The target is a cytidylate kinase-like family protein from Eubacteriales, or possibly one domain of it. Its binding site is largely helical, with an exposed leucine-rich stretch beside a glycine-rich loop and several arginines.

Target sequence: MEKHKIITISRQYGSGGRIVGKLLAERLGIPFYDNELITLAAEKTGLSKECFINAEETSTSNLLLSLTTLTPSIDSYGLPLNEKIFLVQSQVIKEVAEKGSCVIVGRSADYVLSDMDNCINVYLQADLKDRVERAVNLYGLTDKNVEASVVKTDKRRASYYTYFTGLKWGKSENYDLILNTSRMELENIVDVIEKYVSLR

The starting design was a 73-residue minibinder with three helices: GPAENEAYYNRVLAILKAAIEADEQGDDERHEALQAEAEVLIDAMPARGFTIDDFARLYNQVLRYKFSVLDRD

Predicted structure:
């Protein structure tokens, strides 16, 4: 009957990747996991308390203030707390993938699940102009230079990915399928992915 | 009192969320000002009776907010 399949979605900011992932999961009748849901699952395992206890001699303010810097640095990723967060989130990803078919957005899930041969790794991109338009019109960004914010977000995603994986984010060799969402409706992008999933 | 500490906690949380937004927008001056304000308030939290459970809860709320900003699409 239906095979156990995992669809991972990496995406440029504003490409509509989360929307595509949610629609795909709905069509296939399978769970959808995004970064917020993965973080919530890790919290339920006691990750946040454990990280705080294990920072025994670290200033409480240093731990909390480190969260407010979205542009990663090598020092911030290398902190034992941040590496532990990555490992626990990766464990949650593996656990949900093992339970059954699902769609997972973000968190380097393509790399985390690279040992599994039933993963379909998708990368979604779009023209910058369209990504800016989506950020303004659907996500409500109001900053003075939305284009710079969109580009900065992609740089953060790339830095996160490279730090934990050693690979280049968005490089074609990392993915089974790369789609540009600018030139067709997101529903049709979902149709293409769904067809690929059915044939794989 | 408990009511005063709840307001204090929520003020710290609000400032940390605002600092995340400032960094997302590239407003470095505002980001630094918010971090400095939050640092003063957080450093005073132990003397006000906040516990490790309070800090863990605050950390979780800020972390969830950070990821919601990072992955808005």
């Amino acid at each position: 009957m239906e095979k156990h399949k995992i669809i991972t979605i990496s995406r440029q900011y504003g490409s509509g990747g989360r929307i595509v992932g949610k629609l795909l999961a709905e069509r296939l009748g399978i769970p959808f996991y995004d970064n917020e849901l993965i973080t919530l699952a890790a919290e339920k395992t006691g990750l946040s308390k454990e990280c705080f206890i294990n920072a025994e001699e670290t200033s409480t303010s240093n731990l909390l203030l480190s969260l407010t810097t979205l542009t990663p640095s090598i020092d911030s990723y290398g902190l034992p707390l941040n590496e532990k967060i990555f490992l626990v989130q990766s464990q949650v990803i593996k656990e949900v993938a093992e339970k059954g078919s699902c769609v997972i957005v973000g968190r380097s899930a393509d790399y985390v699940l690279s040992d599994m041969d039933n993963c379909i790794n998708v990368y979604l991109q779009a023209d910058l102009k369209d990504r800016v338009e989506r950020a303004v019109n659907l996500y409500g960004l109001t900053d003075k230079n939305v284009e710079a914010s969109v580009v900065k977000t992609d740089k953060r995603r790339a830095s996160y990915y490279t730090y934990f994986t050693g690979l280049k984010w968005g490089k074609s060799e990392n993915y089974d399928l790369i789609l540009n969402t600018s030139r067709m409706e997101l529903e049709n992008i979902v149709d293409v992915i769904e067809k690929y999933v059915s044939l794989r | 009192g408990p009511a005063e500490n709840e307001a204090y906690y929520n003020r710290v949380l609000a400032i940390l969320k605002a600092a995340i937004e400032a960094d997302e927008q590239g407003d470095d001056e505002r980001h630094e000002a918010l971090q400095a304000e939050a640092e003063v308030l957080i450093d005073a939290m132990p003397a006000r009776g906040f516990t490790i459970d309070d800090f863990a809860r605050l950390y979780n709320q800020v972390l969830r907010y950070k990821f919601s900003v990072l992955d808005r699409d």

All structures were computed, and the effect of each mutation was judged from a model's prediction rather than measured. Each round altered the binder in the best design so far, called the reference.

Round 1 introduced Tyr59His/Phe67Trp in the third helix. Tyr59 had lain against target Ser48, Leu64, Leu67, Leu81 and Ile85, and Phe67 against target Thr39 and Arg107. The pair was predicted to be tolerated, leaving the reference unchanged. His59 hydrogen-bonded to Ser48 and still reached Leu64 and Leu67, while Trp67 kept only Thr39. Retaining flat rings may have preserved enough packing.

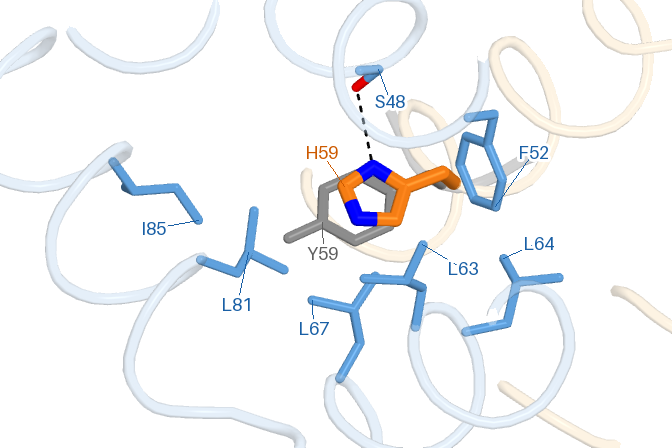
Tyr59His near target Ser48, Phe52, Leu64 and Leu67, with the old side chain gray, the new one orange and target residues blue. These views use one predicted model apiece and draw its polar contacts as dashes; a bond that most other predictions lack is treated as absent in the text.

Round 2 tested Phe55Trp/Phe67Gln. Phe55 had rested on target Phe52 and Thr60, and Phe67 on Thr39 and Arg107. Computed binding went down. The model could not place this variant reliably, so added bulk at 55 and the missing ring at 67 were only possible causes.

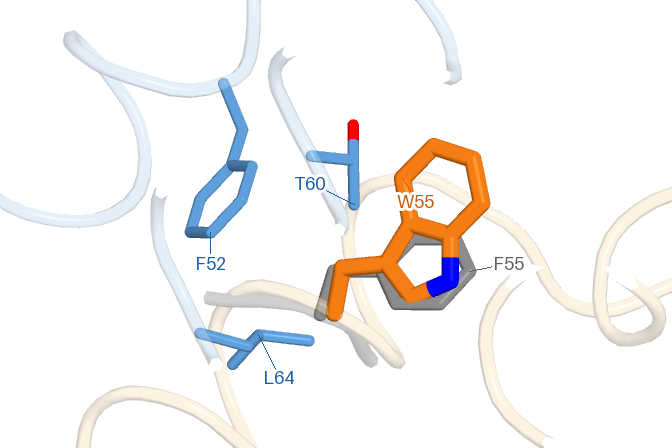
Phe55Trp beside target Phe52, Thr60 and Leu64.

Round 3 made Asp43Asn/Arg72Tyr. Asp43, in the second helix, had hydrogen-bonded to target Ser61, and Arg72, in the tail, had touched target Tyr13. The modelled interaction got weaker. Asn43 kept the hydrogen bond and Tyr72 lay against Tyr139 instead, which did not clearly explain the decline.

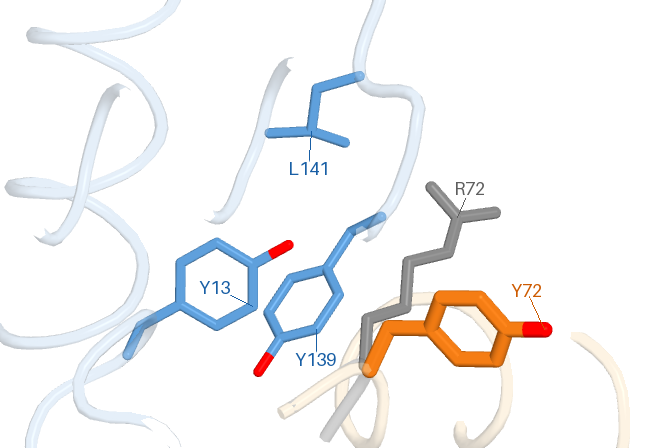
Arg72Tyr with target Tyr13, Tyr139 and Leu141.

In round 4, the mutations were Asp43Asn/Asp73Gly. Besides Asp43's bond to Ser61, this involved Asp73's hydrogen bonds to the target backbone at Gly14, Ser15 and Gly16 and its salt bridge with Arg157. Computed binding went down sharply, and no dependable pose emerged. Asp43Asn had also appeared in the milder round 3, so suspicion fell on Asp73Gly. Glycine-rich loops often cradle anions, and glycine has no side-chain carboxylate to offer.

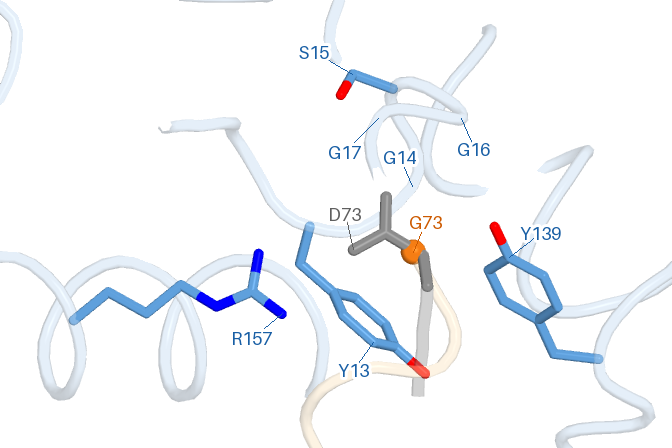
Asp73Gly at target Gly14, Ser15, Gly16 and Arg157.

Round 5 tried Asp43Trp/Arg72Met, replacing the binder's partners for target Ser61 and Tyr13. This was computed to be unfavorable. The pose was uncertain, though tryptophan may have been too large for a small polar contact.

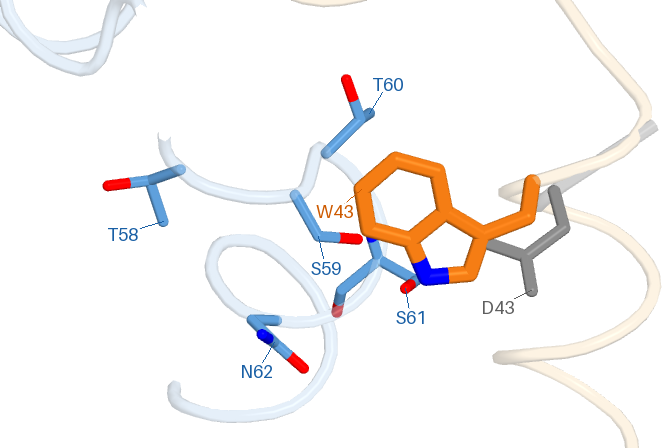
Asp43Trp, laid onto the earlier design's pose, near target Thr60, Ser61 and Asn62.

Round 6 combined Phe55Met/Asp71Glu. Phe55 had contacted target Phe52 and Thr60, while Asp71 had touched Asn35 and formed a salt bridge with Arg11. The pair was predicted to be damaging. Glutamate preserved the charge but lengthened the side chain; without a trustworthy pose, neither mutation could be singled out.

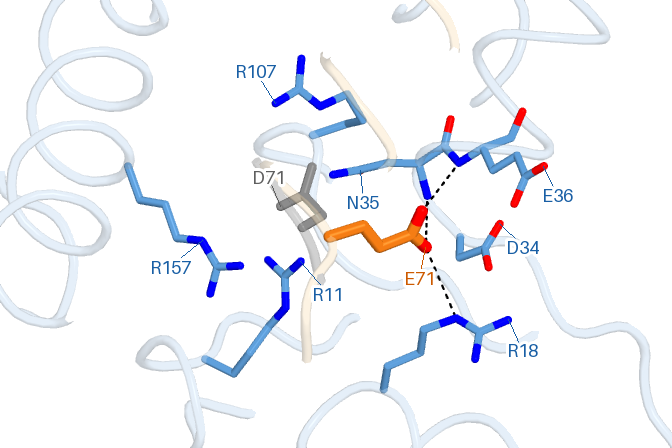
Asp71Glu among target Arg11, Asp34, Asn35 and Glu36.

Round 7 brought Ile52Thr/Phe67Leu. Binder Ile52 had leaned on target Phe52 and Ile53, and Phe67 on Thr39 and Arg107. Computed binding fell, again with unreliable placement. Both side chains became smaller, possibly costing packing.

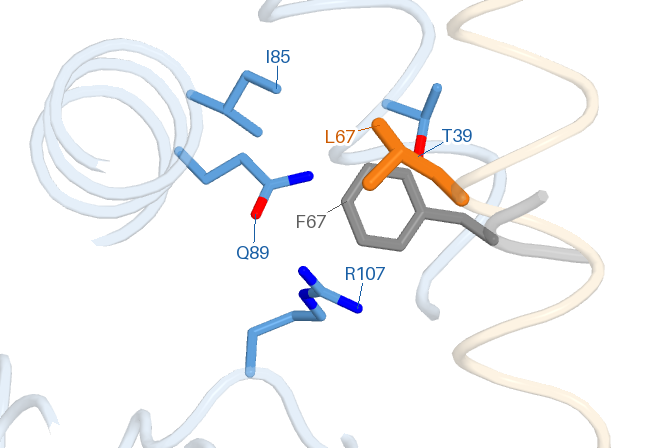
Phe67Leu near target Thr39, Ile85, Gln89 and Arg107.

Round 8 introduced Tyr59Phe/Leu70Glu. Tyr59 had occupied the target's leucine-rich patch. Binder Leu70 had touched the target's own Leu70 and bonded through its backbone to Arg157. The pair was predicted to be advantageous and became the reference. Phe59 packed against target Ser48, Phe52, Leu64, Leu67 and Leu81, while Glu70 kept the backbone bond and added a salt bridge with Arg107. Removing a hydroxyl from greasy surroundings and placing an acid beside arginine could both have helped.

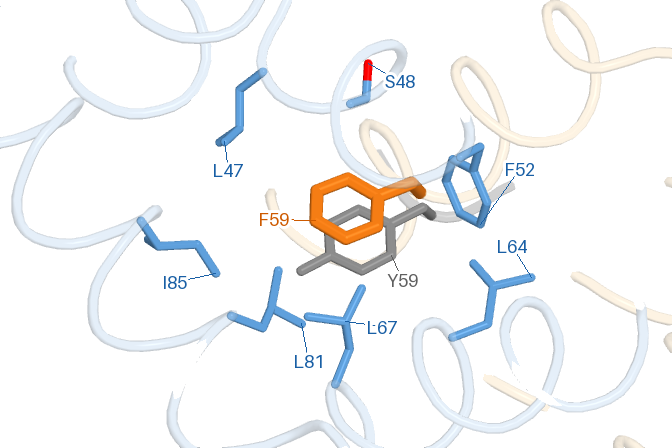
Tyr59Phe among target Ser48, Phe52, Leu64, Leu67 and Leu81.

Round 9 applied Arg64Lys/Glu70Leu to this new reference. Arg64 had touched target Leu40 and paired with Glu43, and Glu70 had paired with Arg107. The modelled interaction weakened. Lys64 switched to target Glu36, while the restored leucine lost the salt bridge and offered no polar group in exchange. This suggested that Glu70 contributed, although the lysine clouded the comparison.

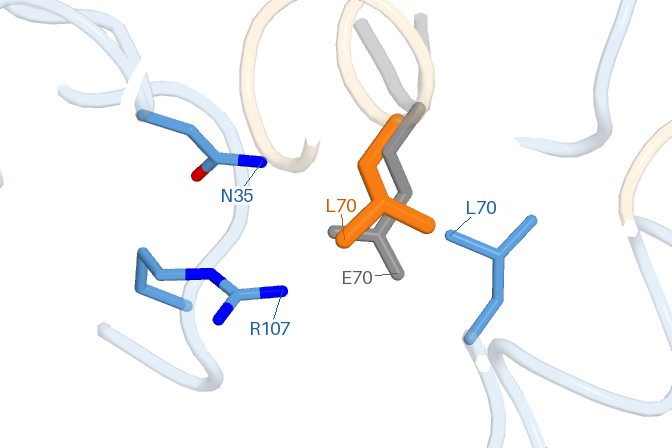
Glu70Leu with target Asn35, Leu70 and Arg107.

Round 10 made Ile20Thr/Val62Gly. Ile20, in the first helix, had covered target Thr68, and Val62 had covered target Leu67. The combination was predicted to be severely damaging, and the model settled on no convincing pose. Both mutations removed hydrophobic surface, and glycine may also have loosened the third helix.

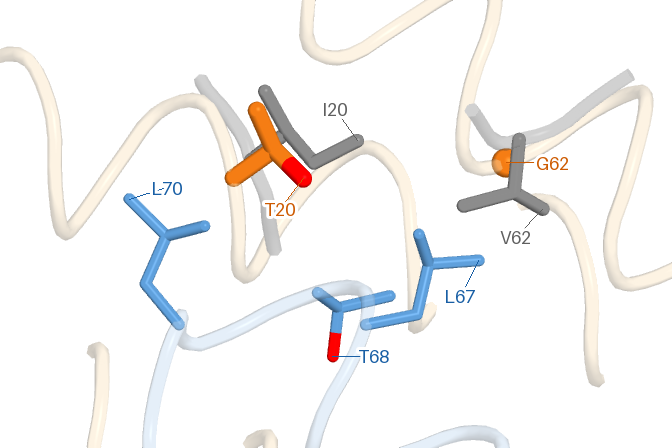
Ile20Thr/Val62Gly around target Leu67, Thr68 and Leu70.

Round 11 tested Ile20Val/Lys66Gln. Ile20 had touched target Thr68, while Lys66 had lain along Leu67 and bonded to the backbone of Leu67 and Thr69. Computed binding went down. Val20 still reached Thr68, but Gln66 merely touched target Leu70, so the lost backbone bonds were a plausible cause.

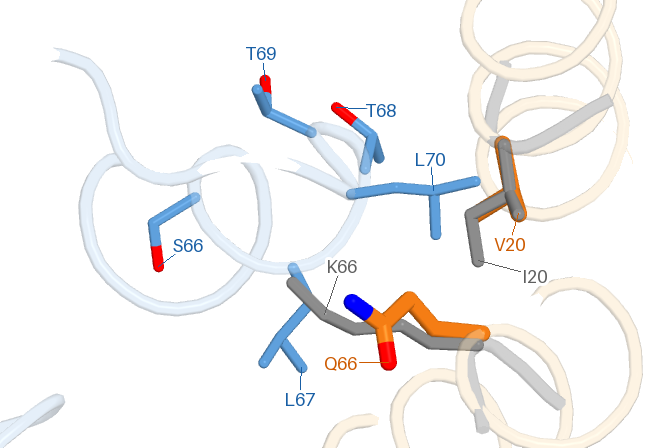
Ile20Val/Lys66Gln beside target Leu67, Thr68, Thr69 and Leu70.

Round 12 paired Glu24Tyr/Asn60Asp. Glu24 had touched target Leu70, and Asn60 had rested on Glu43 while hydrogen-bonding to Ser48. The modelled interaction got stronger, and this variant became the reference. Tyr24 packed against target Tyr13, Leu70 and Leu141 and hydrogen-bonded to Tyr13 and the Tyr139 backbone. Neighboring binder Gln25 gained bonds to the Gly140 and Thr142 backbone. Asp60 kept its Ser48 bond but put negative charge near Glu43, making tyrosine the likelier, though unproven, source of the gain.

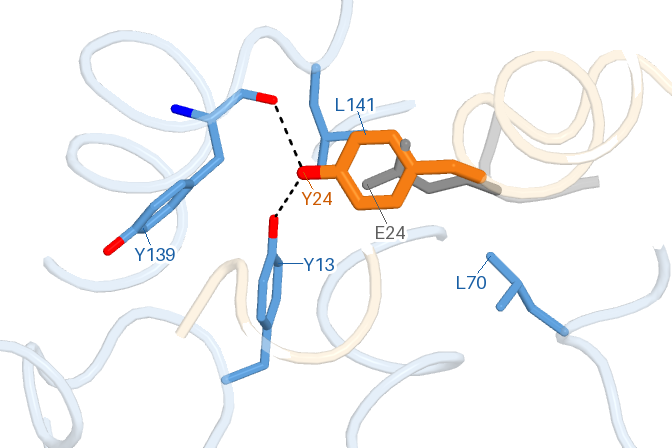
Glu24Tyr among target Tyr13, Leu70, Tyr139 and Leu141.

Round 13 tried Asp60Thr/Arg64Lys. Asp60 had bonded to target Ser48 close to Glu43, and Arg64 had touched Glu36 and Leu40 while pairing with Glu43. The result was computed to be unfavorable. Thr60 hydrogen-bonded to both Glu43 and Ser48, but Lys64 retained only Leu40. As in round 9, lysine failed to pair with Glu43, suggesting that arginine's reach mattered.

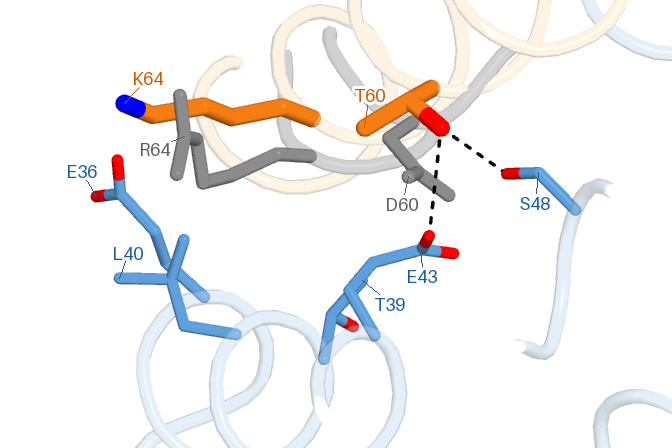
Asp60Thr/Arg64Lys facing target Glu36, Leu40, Glu43 and Ser48.

Round 14 used Asp60Phe/Phe67Tyr. Asp60 had bonded to target Ser48, and Phe67 now lay among Asn35, Thr39, Ile85, Gln89 and Arg107. Computed binding declined. Phe60 could not supply the hydrogen bond, and Tyr67 gained one to Arg107 but left Ile85 and Gln89. Either loss may have outweighed the new bond.

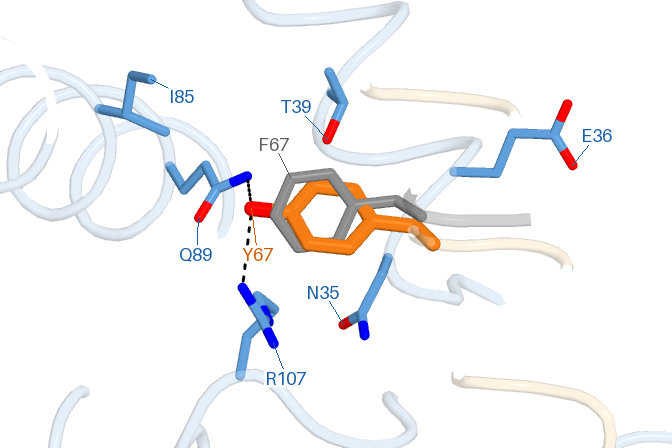
Phe67Tyr among target Thr39, Ile85, Gln89 and Arg107.

Round 15 introduced Phe59Gln/Glu70Asp. Phe59 had filled the target's leucine-rich patch, and Glu70 had touched target Leu70 and paired with Arg107. The modelled interaction became much weaker. Gln59 bonded to target Ser66 but lost Ser48, Leu64 and Leu81, and Asp70 kept only the backbone bond to Arg157. First-helix contacts with target Thr68 and Leu70 also disappeared. Losing the ring and shortening the acid probably unsettled the wider interface.

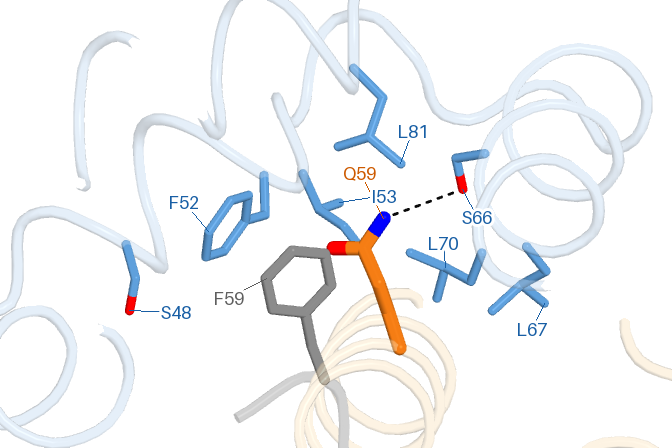
Phe59Gln near target Phe52, Ser66, Leu67 and Leu81.

Round 16 made Ile52Val/Phe55Gln. Binder Ile52 by now only grazed target Phe52, while Phe55 rested on Phe52 and Thr60. Computed binding was essentially unchanged, and the reference stayed. Both replacements kept those contacts, suggesting that this edge did not require an aromatic side chain.

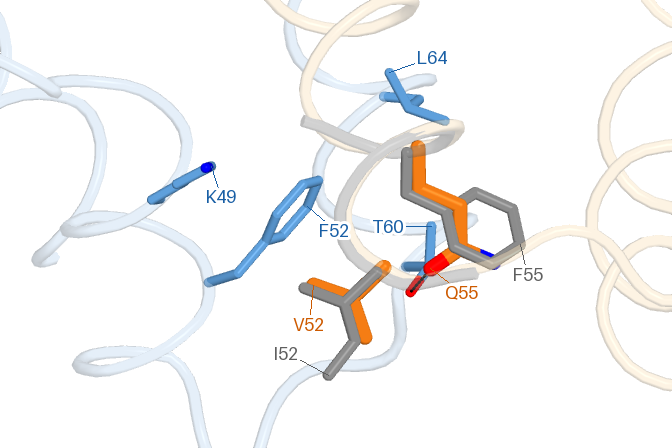
Ile52Val/Phe55Gln beside target Lys49, Phe52 and Thr60.

Round 17 tested Ala38Leu/Arg72Val. Ala38 had scarcely reached target Leu65, and Arg72 had lain against Tyr139. The pair was computed to be strongly unfavorable. Leu38 packed on Leu65 and Val72 still met Tyr139, but binder Leu16 lost target Thr68, Tyr24 lost its bond to Tyr139, and Phe67 lost Ile85. These scattered losses suggested a shifted fit, although the local contacts did not reveal why.

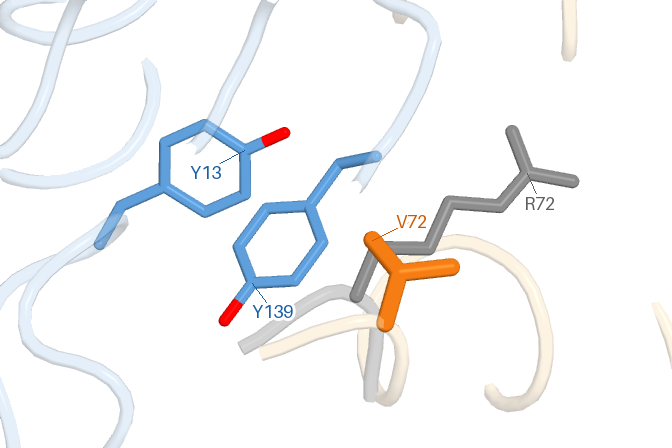
Arg72Val near target Tyr13 and Tyr139.

Round 18 combined Ala56Val/Glu70Trp. Ala56 had touched target Ser48 and Lys49, and Glu70 had formed the Arg107 salt bridge. The mutations were predicted to be tolerated, without displacing the reference. Val56 kept both contacts. Trp70 spread across target Asn35, Leu70, Arg156 and Arg157 and hydrogen-bonded to the Leu70 backbone, perhaps compensating for the missing bridge.

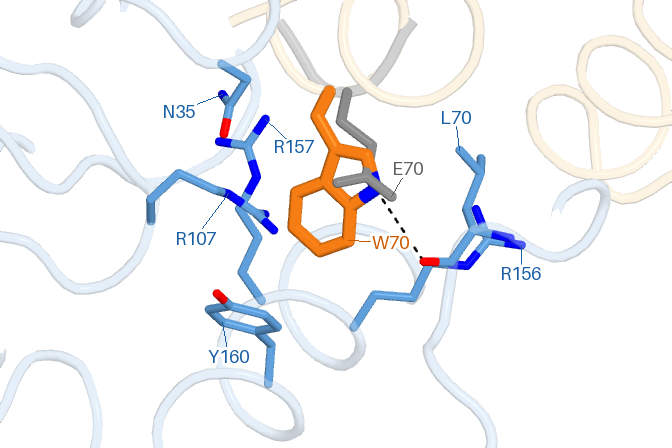
Glu70Trp among target Asn35, Leu70, Arg107, Arg156 and Arg157.

The best design overall came from round 12 and carried Glu24Tyr/Tyr59Phe/Asn60Asp/Leu70Glu. Its interface was modelled with confidence, and its computed binding was far stronger than that of the starting design.

Final sequence: GPAENEAYYNRVLAILKAAIEADYQGDDERHEALQAEAEVLIDAMPARGFTIDDFARLFDQVLRYKFSVEDRD

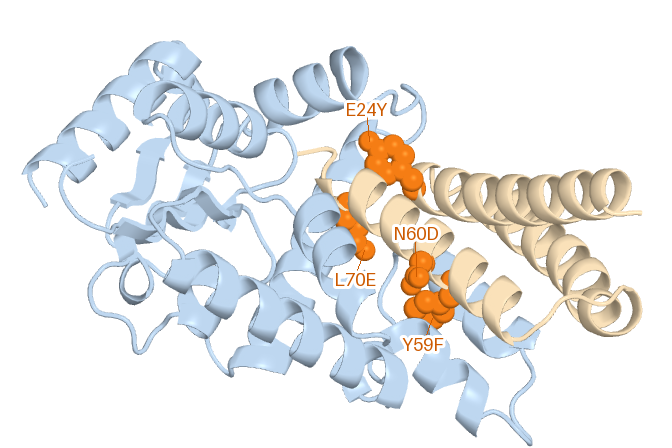
The whole final complex, with the target pale blue, the binder pale orange and side chains that differ from the start as orange spheres.

Because mutations came in pairs, the preferences at single positions remain inferences. The predictions favor hydrophobic coverage of target Leu64, Leu67 and Thr68, with a ring at binder position 59, preferably phenylalanine, supported by Ile20 and Val62. They favor phenylalanine at 67, where tryptophan was also tolerated, and tyrosine at 24 to reach target Tyr13 and Leu141.

Around this packing, they favor binder Asp73 in the glycine-rich loop, Arg64 opposite target Glu43, Lys66 against the target backbone, and a small hydrogen-bonding side chain at 60. Position 70 appears to suit either glutamate reaching Arg107 or tryptophan making broad contacts, while 52, 55 and 56 allow some variation. The predictions argue against glycine at 62 or 73, glutamine at 59, a shortened acid at 70, and replacing Asp43 or Arg72.